# Tuning a nanobody against KaiB, mutation by mutation

How do you grip a patch that is rich in leucine but laid out largely on loops? Greasy side chains offer surface to bury with little directional guidance, while exposed backbone groups need well-placed hydrogen-bond partners. That is the problem at this site on KaiB, a bacterial circadian clock protein. All structures and binding effects here are computed, not measured.

Target sequence: MNHDFVRLRLYVAGDSPNSQQARKNLQAFCEKHLVGCHVLEIVDVLLSLEQALEDGILMTPALVILSASPLRTVIGTLSDPQVVLNALQLAGIER

Starting nanobody: QVQLQESGGGSVQAGGSLRLSCVASGSISNILNTDWYRQAPGKQRELVAGININGIIKYGDFVKGRFTISRDNAKNTVYLQMDSLKPEDTAVYYCAAVQLLPGDRLNYYWGHGTQVTVSS

This is the structural model for those sequences.
């Protein structure tokens, strides 16, 4: 398989409206653009401050592209899928 | 702004107990999590215990039942009861918190630290 396998982490803050919207948008994005080639982890800052500190998370919701080096972060609700596609392209990840 | 102040550190012989306090003051609404970390000279900082806004508690693996985190919301204070102390527990203990601000921003706060010294 020549498509890159993508590891993603979405930081959320409980059930805040923007966190809920980002979950929805990211799941839809993955279903449309990354079928069969992604792992998505949702991390709630309420449950895991340690991970948020390690990744330097200053806003939620925040998408971290773990497959990128250096790590790339997209802030916000991810309502425009082109923003996420651009971040993947900048990380050298083909989709 | 949030200020965190630790207290309760000191010197104790192995097997002894100490109780640390972390008092939060200032604009303290929406503190999502309050943690205790420790750092010994030449070592990386490590999680000791944490308690989140919903009361969910987490401990570092080395704790093994010796420490207990608790919270008194009326006093805006988080406690760390440390029992069965070992020389390996010697470190500066820091209180840390994360706050959710308007605009979905996170602010992180650290106390100044309190020294715990355990002699054999």
């Amino acid at each position: 398989m020549n498509h890159d396998f993508v590891r993603l982490r979405l930081y959320v803050a409980g059930d805040s409206p923007n966190s809920q919207q980002a979950r929805k948008n990211l799941q839809a994005f993955c279903e449309k653009h990354l079928v069969g080639c992604h792992v998505l982890e949702i991390v709630d800052v309420l449950l895991s401050l340690e991970q948020a500190l390690e990744d330097g998370i200053l806003m939620t919701p925040a998408l971290v592209i773990l497959s990128a080096s250096p790590l790339r972060t997209v802030i916000g609700t991810l309502s425009d899928p082109q923003v996420v596609l651009n971040a993947l392209q900048l990380a050298g990840i083909e989709r | 702004q949030v200020q965190l102040q630790e207290s309760g550190g000191g010197s104790v012989q192995a097997g002894g107990s100490l109780r640390l306090s972390c008092v939060a003051s200032g604009s303290i609404s929406n503190i999502l999590n309050t943690d205790w970390y420790r750092q010994a000279p030449g070592k990386q900082r490590e999680l000791v215990a944490g308690i989140n806004i919903n009361g969910i508690i987490k401990y570092g693996d080395f704790v093994k039942g010796r420490f207990t985190i608790s919270r008194d919301n009326a006093k805006n204070t988080v406690y760390l009861q440390m029992d069965s102390l070992k020389p390996e527990d010697t470190a500066v203990y820091y209180c840390a918190a994360v706050q959710l601000l308007p605009g979905d921003r996170l602010n992180y706060y650290w106390g100044h630290g309190t020294q715990v010294t355990v002699s054999s």

Numbering runs sequentially along each chain rather than following an antibody scheme. Target residues are labelled KaiB, and all others belong to the nanobody. Each mutant is made from, and compared with, the parent, meaning the best design up to that point.

## I56V/Y108R

I56 in CDR2 only grazes KaiB L47. Y108 in CDR3 lies against KaiB L49 and L53 and hydrogen-bonds to the backbone of KaiB I57. In terms of predicted binding, I56V/Y108R is a step backward from the parent.

The mutant has no reliable pose, so its contacts can't be read. Putting a charge against leucines is the likelier problem, but the two mutations aren't separated.

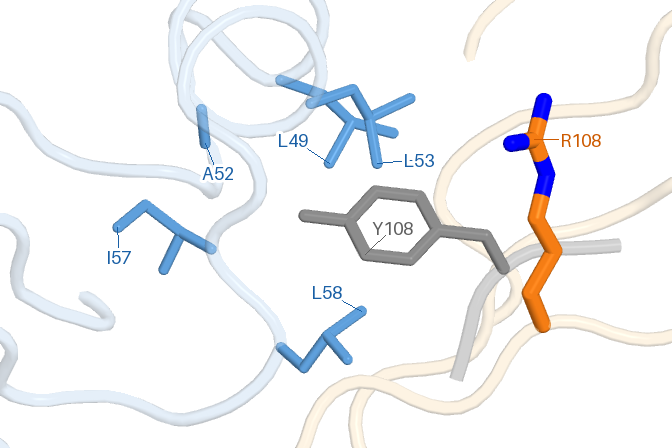
Y108R beside KaiB L49, L53 and I57, with the old side chain gray, the new one orange and target residues blue. Here and below, any dashes link polar atoms that lie close in one sampled model; only those that persist from model to model count as bonds in the text.

## D104Q/L106M

In CDR3, D104 hydrogen-bonds to KaiB N18 and pairs its backbone with that of KaiB T60. L106 pairs backbones with KaiB L58 and rests on KaiB L58 and T60. The computed outcome for D104Q/L106M, relative to the parent, is a loss.

No dependable complex emerges. Both replacements are longer and more flexible, and either could unsettle this stretch of backbone pairing.

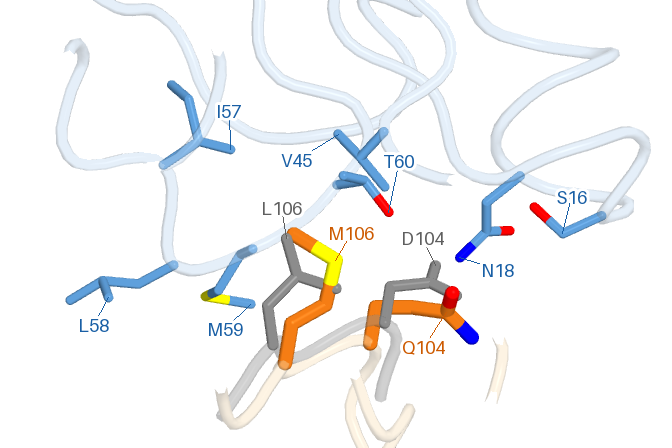
D104Q and L106M near KaiB N18, L58 and T60.

## L106F/Y108R

This pair replaces the leucine on KaiB L58 and T60 along with the tyrosine on KaiB L49 and L53. Flag L106F/Y108R as probably looser than the parent, going by the prediction.

Its placement is uncertain. Y108R is shared with the first mutant, which makes it a suspect without clearing the bulkier phenylalanine.

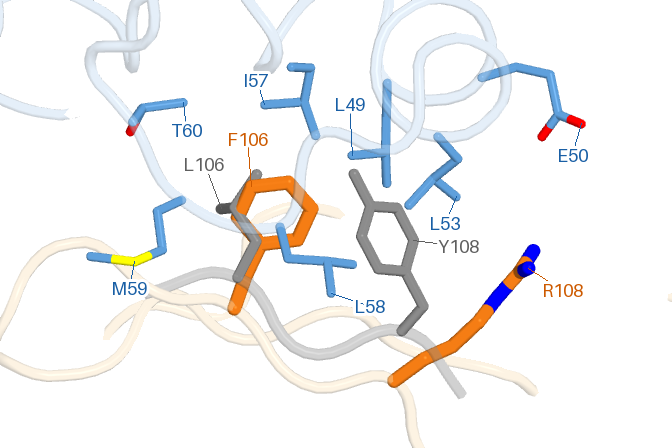
L106F and Y108R with KaiB L49, L53, L58 and T60.

## R105S

R105 in CDR3 leans on KaiB M59. With R105S in place, the modelled binder appears to underperform the parent.

The model can't settle on a pose. Arginine's long stem can cover a methionine, and serine presumably falls short.

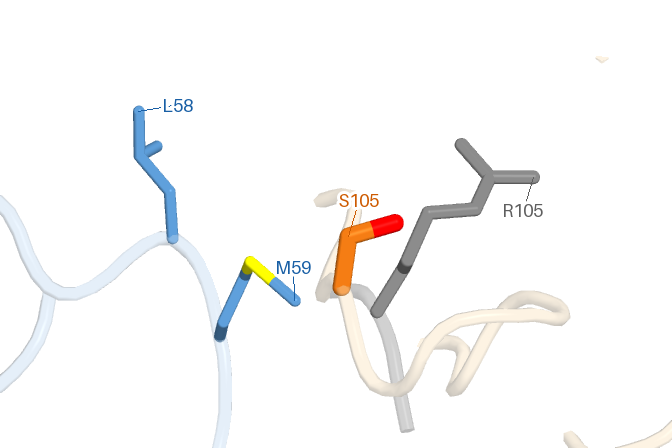
R105S next to KaiB L58 and M59.

## Y108F

This mutation keeps the ring that sits on KaiB L49 and L53 and removes only the hydroxyl. The Y108F mutant is predicted to engage the target less strongly than the parent.

There is no trustworthy pose to inspect. The hydroxyl is the natural partner for the KaiB I57 backbone, so the result suggests that hydrophobic contact alone is insufficient here.

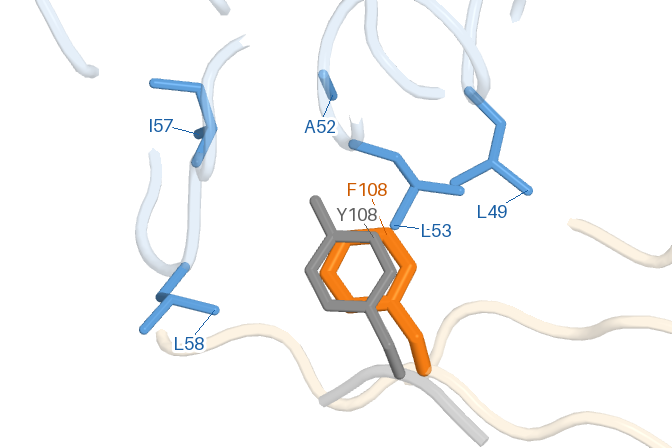
Y108F among KaiB L49, L53 and I57.

## Y108W

Tryptophan brings a larger ring and an NH donor to the spot where tyrosine meets KaiB L49, L53 and I57. For predicted binding, Y108W is a step down from the parent.

Again the docking is unresolved. The indole may be too wide, or its donor may point the wrong way.

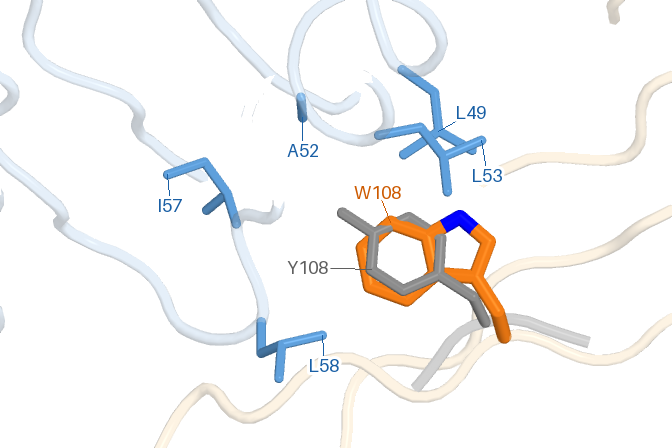
Y108W with KaiB L49, A52, L53 and I57.

## L106Y

Here the leucine lying on KaiB L58 and T60 is changed on its own. Against the parent, the modelled result for L106Y is a loss.

No clear binding mode remains. A large, rigid ring could hold the paired backbones apart, which would also fit the mutant containing L106F.

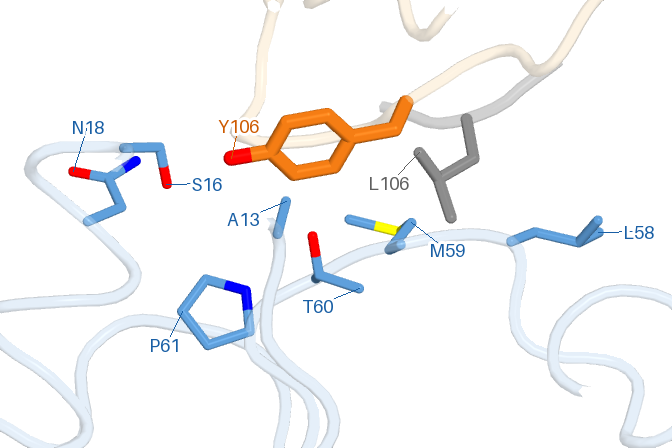
L106Y near KaiB L58, M59 and T60.

## L32I

L32 in CDR1 sits against KaiB L46, and isoleucine moves its branch closer to the backbone. Mark L32I as probably indistinguishable from the parent in predicted binding.

I32 touches the same target leucine, so the branching seems to matter little. The parent keeps L32.

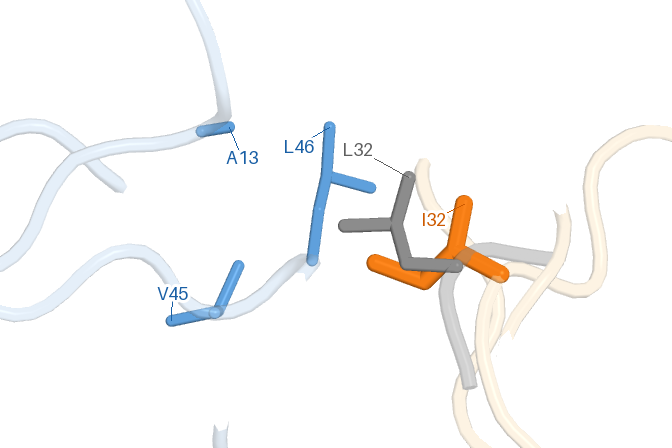
L32I beside KaiB A13, V45 and L46.

## N54S

N54 in CDR2 makes only glancing contact with KaiB L46. With N54S, the binder is expected to underperform the parent.

The pose becomes uncertain, and so marginal a contact doesn't explain why. The starting sequence is still the parent.

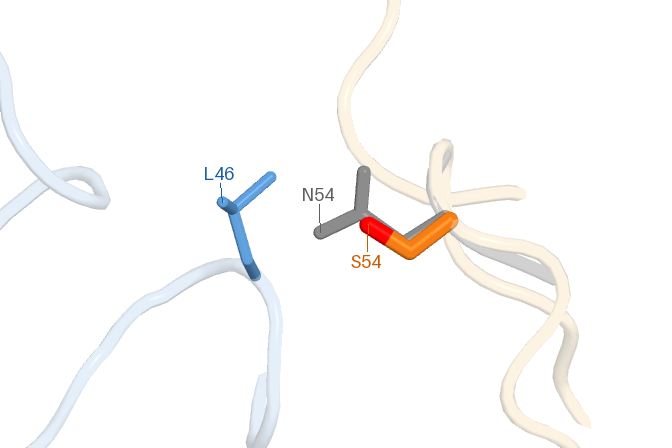
N54S near KaiB L46, with the mutant laid onto the parent's pose.

## L32G

Glycine removes the whole side chain that L32 sets against KaiB L46. The L32G mutant is predicted to engage the target far more strongly than the parent.

G32 hardly reaches KaiB L46, but N33 and L100 now pack against that residue, and L106 picks up KaiB V45. A plausible reading is that bulk at position 32, whether leucine or isoleucine, keeps the neighbouring residues from closing in. Glycine's backbone freedom may help too. L32G is carried forward as the new parent.

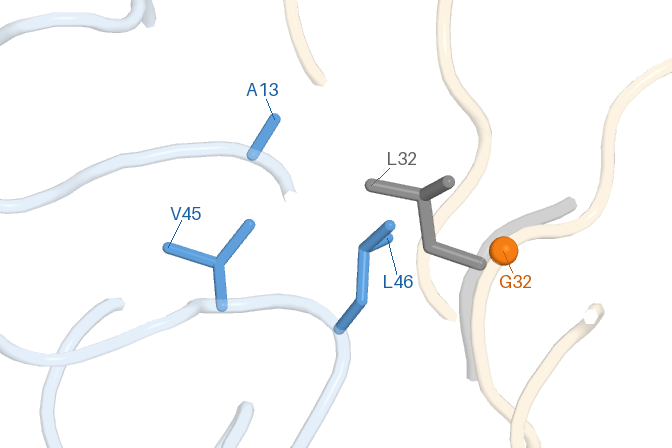
L32G with KaiB A13, V45 and L46.

## D104K

This reverses the charge of the residue that hydrogen-bonds to KaiB N18 and pairs backbones with KaiB T60. In terms of computed binding, D104K is a long step backward from the parent.

K104 keeps the backbone pairing and still touches KaiB N18, but the hydrogen bond to that asparagine is gone. Elsewhere, L100 loses KaiB L46 while N52 gains KaiB L47. The position seems to need a short hydrogen-bond acceptor, which is also consistent with the mutant containing the longer Q104.

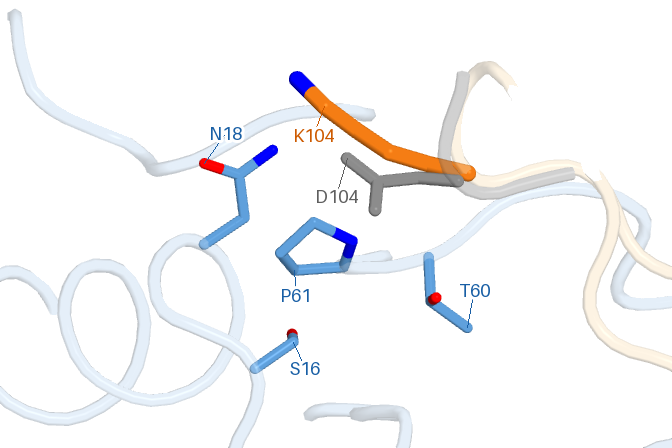
D104K near KaiB S16, N18 and T60.

## Y108Q

Glutamine can donate a hydrogen bond, as Y108 apparently does to KaiB I57, but has no ring to lay on KaiB L49 and L53. The predicted outcome for Y108Q, compared with the parent, is a heavy loss.

No credible pose is found. Taken with phenylalanine and tryptophan, this suggests that the site wants tyrosine's particular combination of ring and hydroxyl.

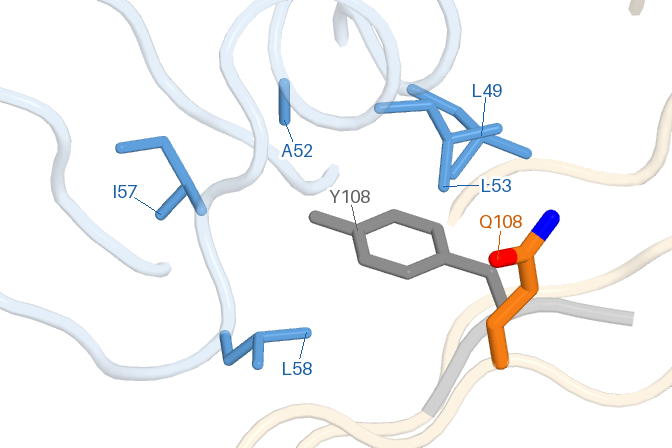
Y108Q among KaiB L49, L53 and I57.

## G32M/N52F

G32 just brushes KaiB L46, while N52 in CDR2 hydrogen-bonds to that residue's backbone. On the prediction, flag G32M/N52F as probably much looser than the parent.

The complex is poorly defined. Methionine restores bulk at 32, and phenylalanine puts a large nonpolar ring in place of a small polar group. Either could be responsible.

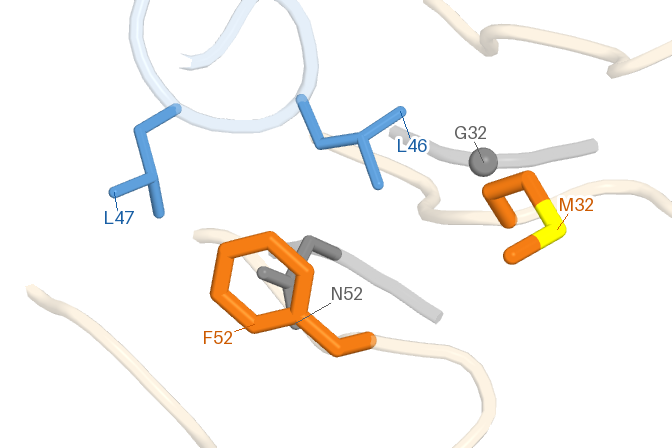
G32M and N52F beside KaiB L46 and L47.

## I56T/Y108R

In the current parent, I56 packs against KaiB L47, and Y108 retains its contacts with KaiB L49, L53 and I57. With I56T/Y108R in place, the modelled binder appears to fall far short of the parent.

It has no well-supported pose. Both mutations make a hydrophobic contact more polar. Every mutant containing Y108R has scored below its parent, though each also carries a second mutation.

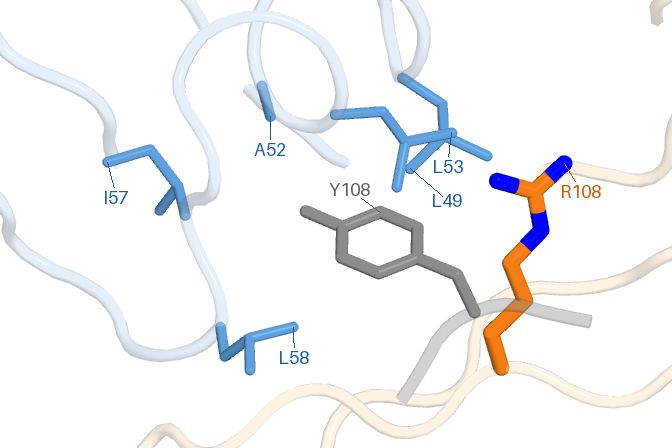
Y108R with KaiB L49, L53, I57 and L58.

## N33V/I53P

N33 in CDR1 rests on KaiB L46, while I53 in CDR2 has no consistent target contact. The N33V/I53P mutant is predicted to engage the target more strongly than the parent.

V33 forms a backbone-to-backbone hydrogen bond with KaiB L46 and packs along KaiB L46, L47, S48 and L49. P53 only skims KaiB L46. In addition, N52 gains KaiB L47, V98 gains KaiB L46, and L100 gains KaiB A13.

Valine suits a leucine-rich surface and favors an extended backbone, while proline may stiffen CDR2. The contacts point toward valine, but neither mutation is tested alone. Both go into the new parent.

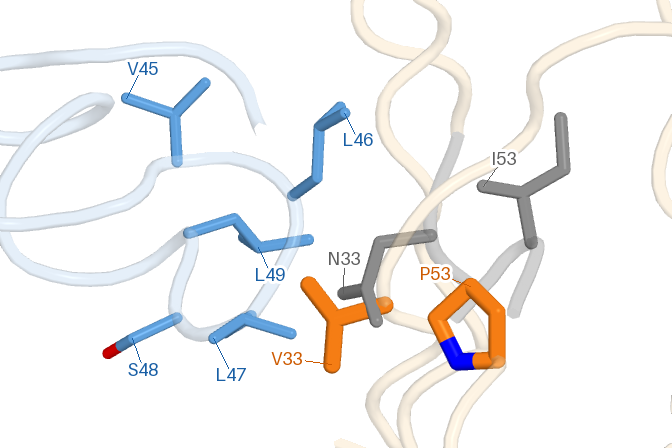
N33V and I53P along KaiB V45, L46, L47, S48 and L49.

## N52D

N52 now lies against KaiB L47, and aspartate keeps its shape while adding a negative charge. In terms of predicted binding, N52D is an improvement over the parent.

D52 touches the same leucine, so the contacts don't explain the gain. An electrostatic effect or a steadier CDR2 is possible. N52D is kept.

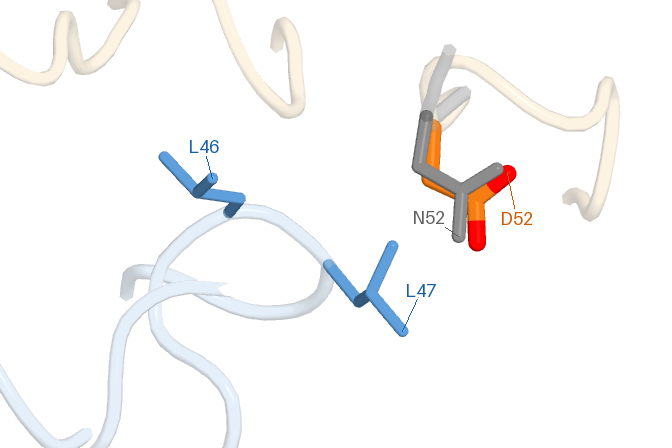
N52D next to KaiB L46 and L47.

## What this KaiB site wants

The best design combines L32G/N33V/N52D/I53P. It is predicted to bind far better than the starting nanobody, and its interface is modelled with confidence.

Final sequence: QVQLQESGGGSVQAGGSLRLSCVASGSISNIGVTDWYRQAPGKQRELVAGIDPNGIIKYGDFVKGRFTISRDNAKNTVYLQMDSLKPEDTAVYYCAAVQLLPGDRLNYYWGHGTQVTVSS

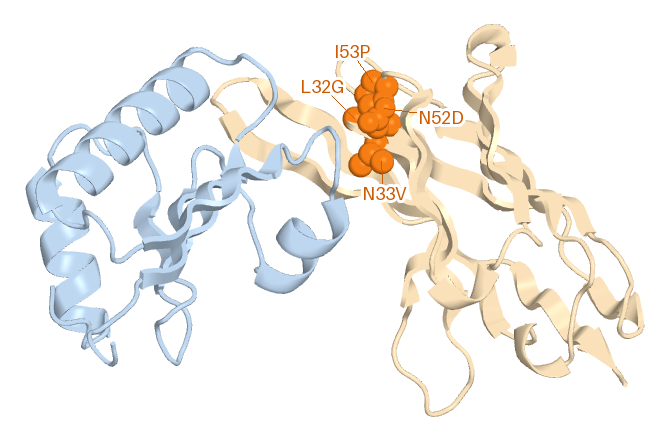
The whole final complex, with KaiB pale blue, the nanobody pale orange and the side chains that differ from the start as orange spheres.

The predictions favor preserving the CDR3 core. That means a short acceptor, D104, for KaiB N18, a long side chain, R105, over KaiB M59, and a compact aliphatic one, L106, against KaiB V45, I57, L58 and T60. Positions 104 and 106 also supply backbone pairing. At 108 they favor tyrosine, covering KaiB L53 while hydrogen-bonding to the KaiB I57 backbone.

Around KaiB L46, they favor glycine at 32, valine at 33 together with proline at 53, and aspartate at 52. V98 and L100 add hydrophobic cover there. The final model also has D35 and Y37 on KaiB L49, K58 hydrogen-bonded to KaiB S48, and W110 on KaiB L53, although none of these six positions is tested by mutation.

The predictions argue against lysine at 104, serine at 54 or 105, tyrosine at 106, any of the tested replacements for Y108, and bulk at 32. Overall, they favor leaving the CDR3 hydrogen bonds intact and letting CDR1 sit close to the leucine-rich KaiB loop.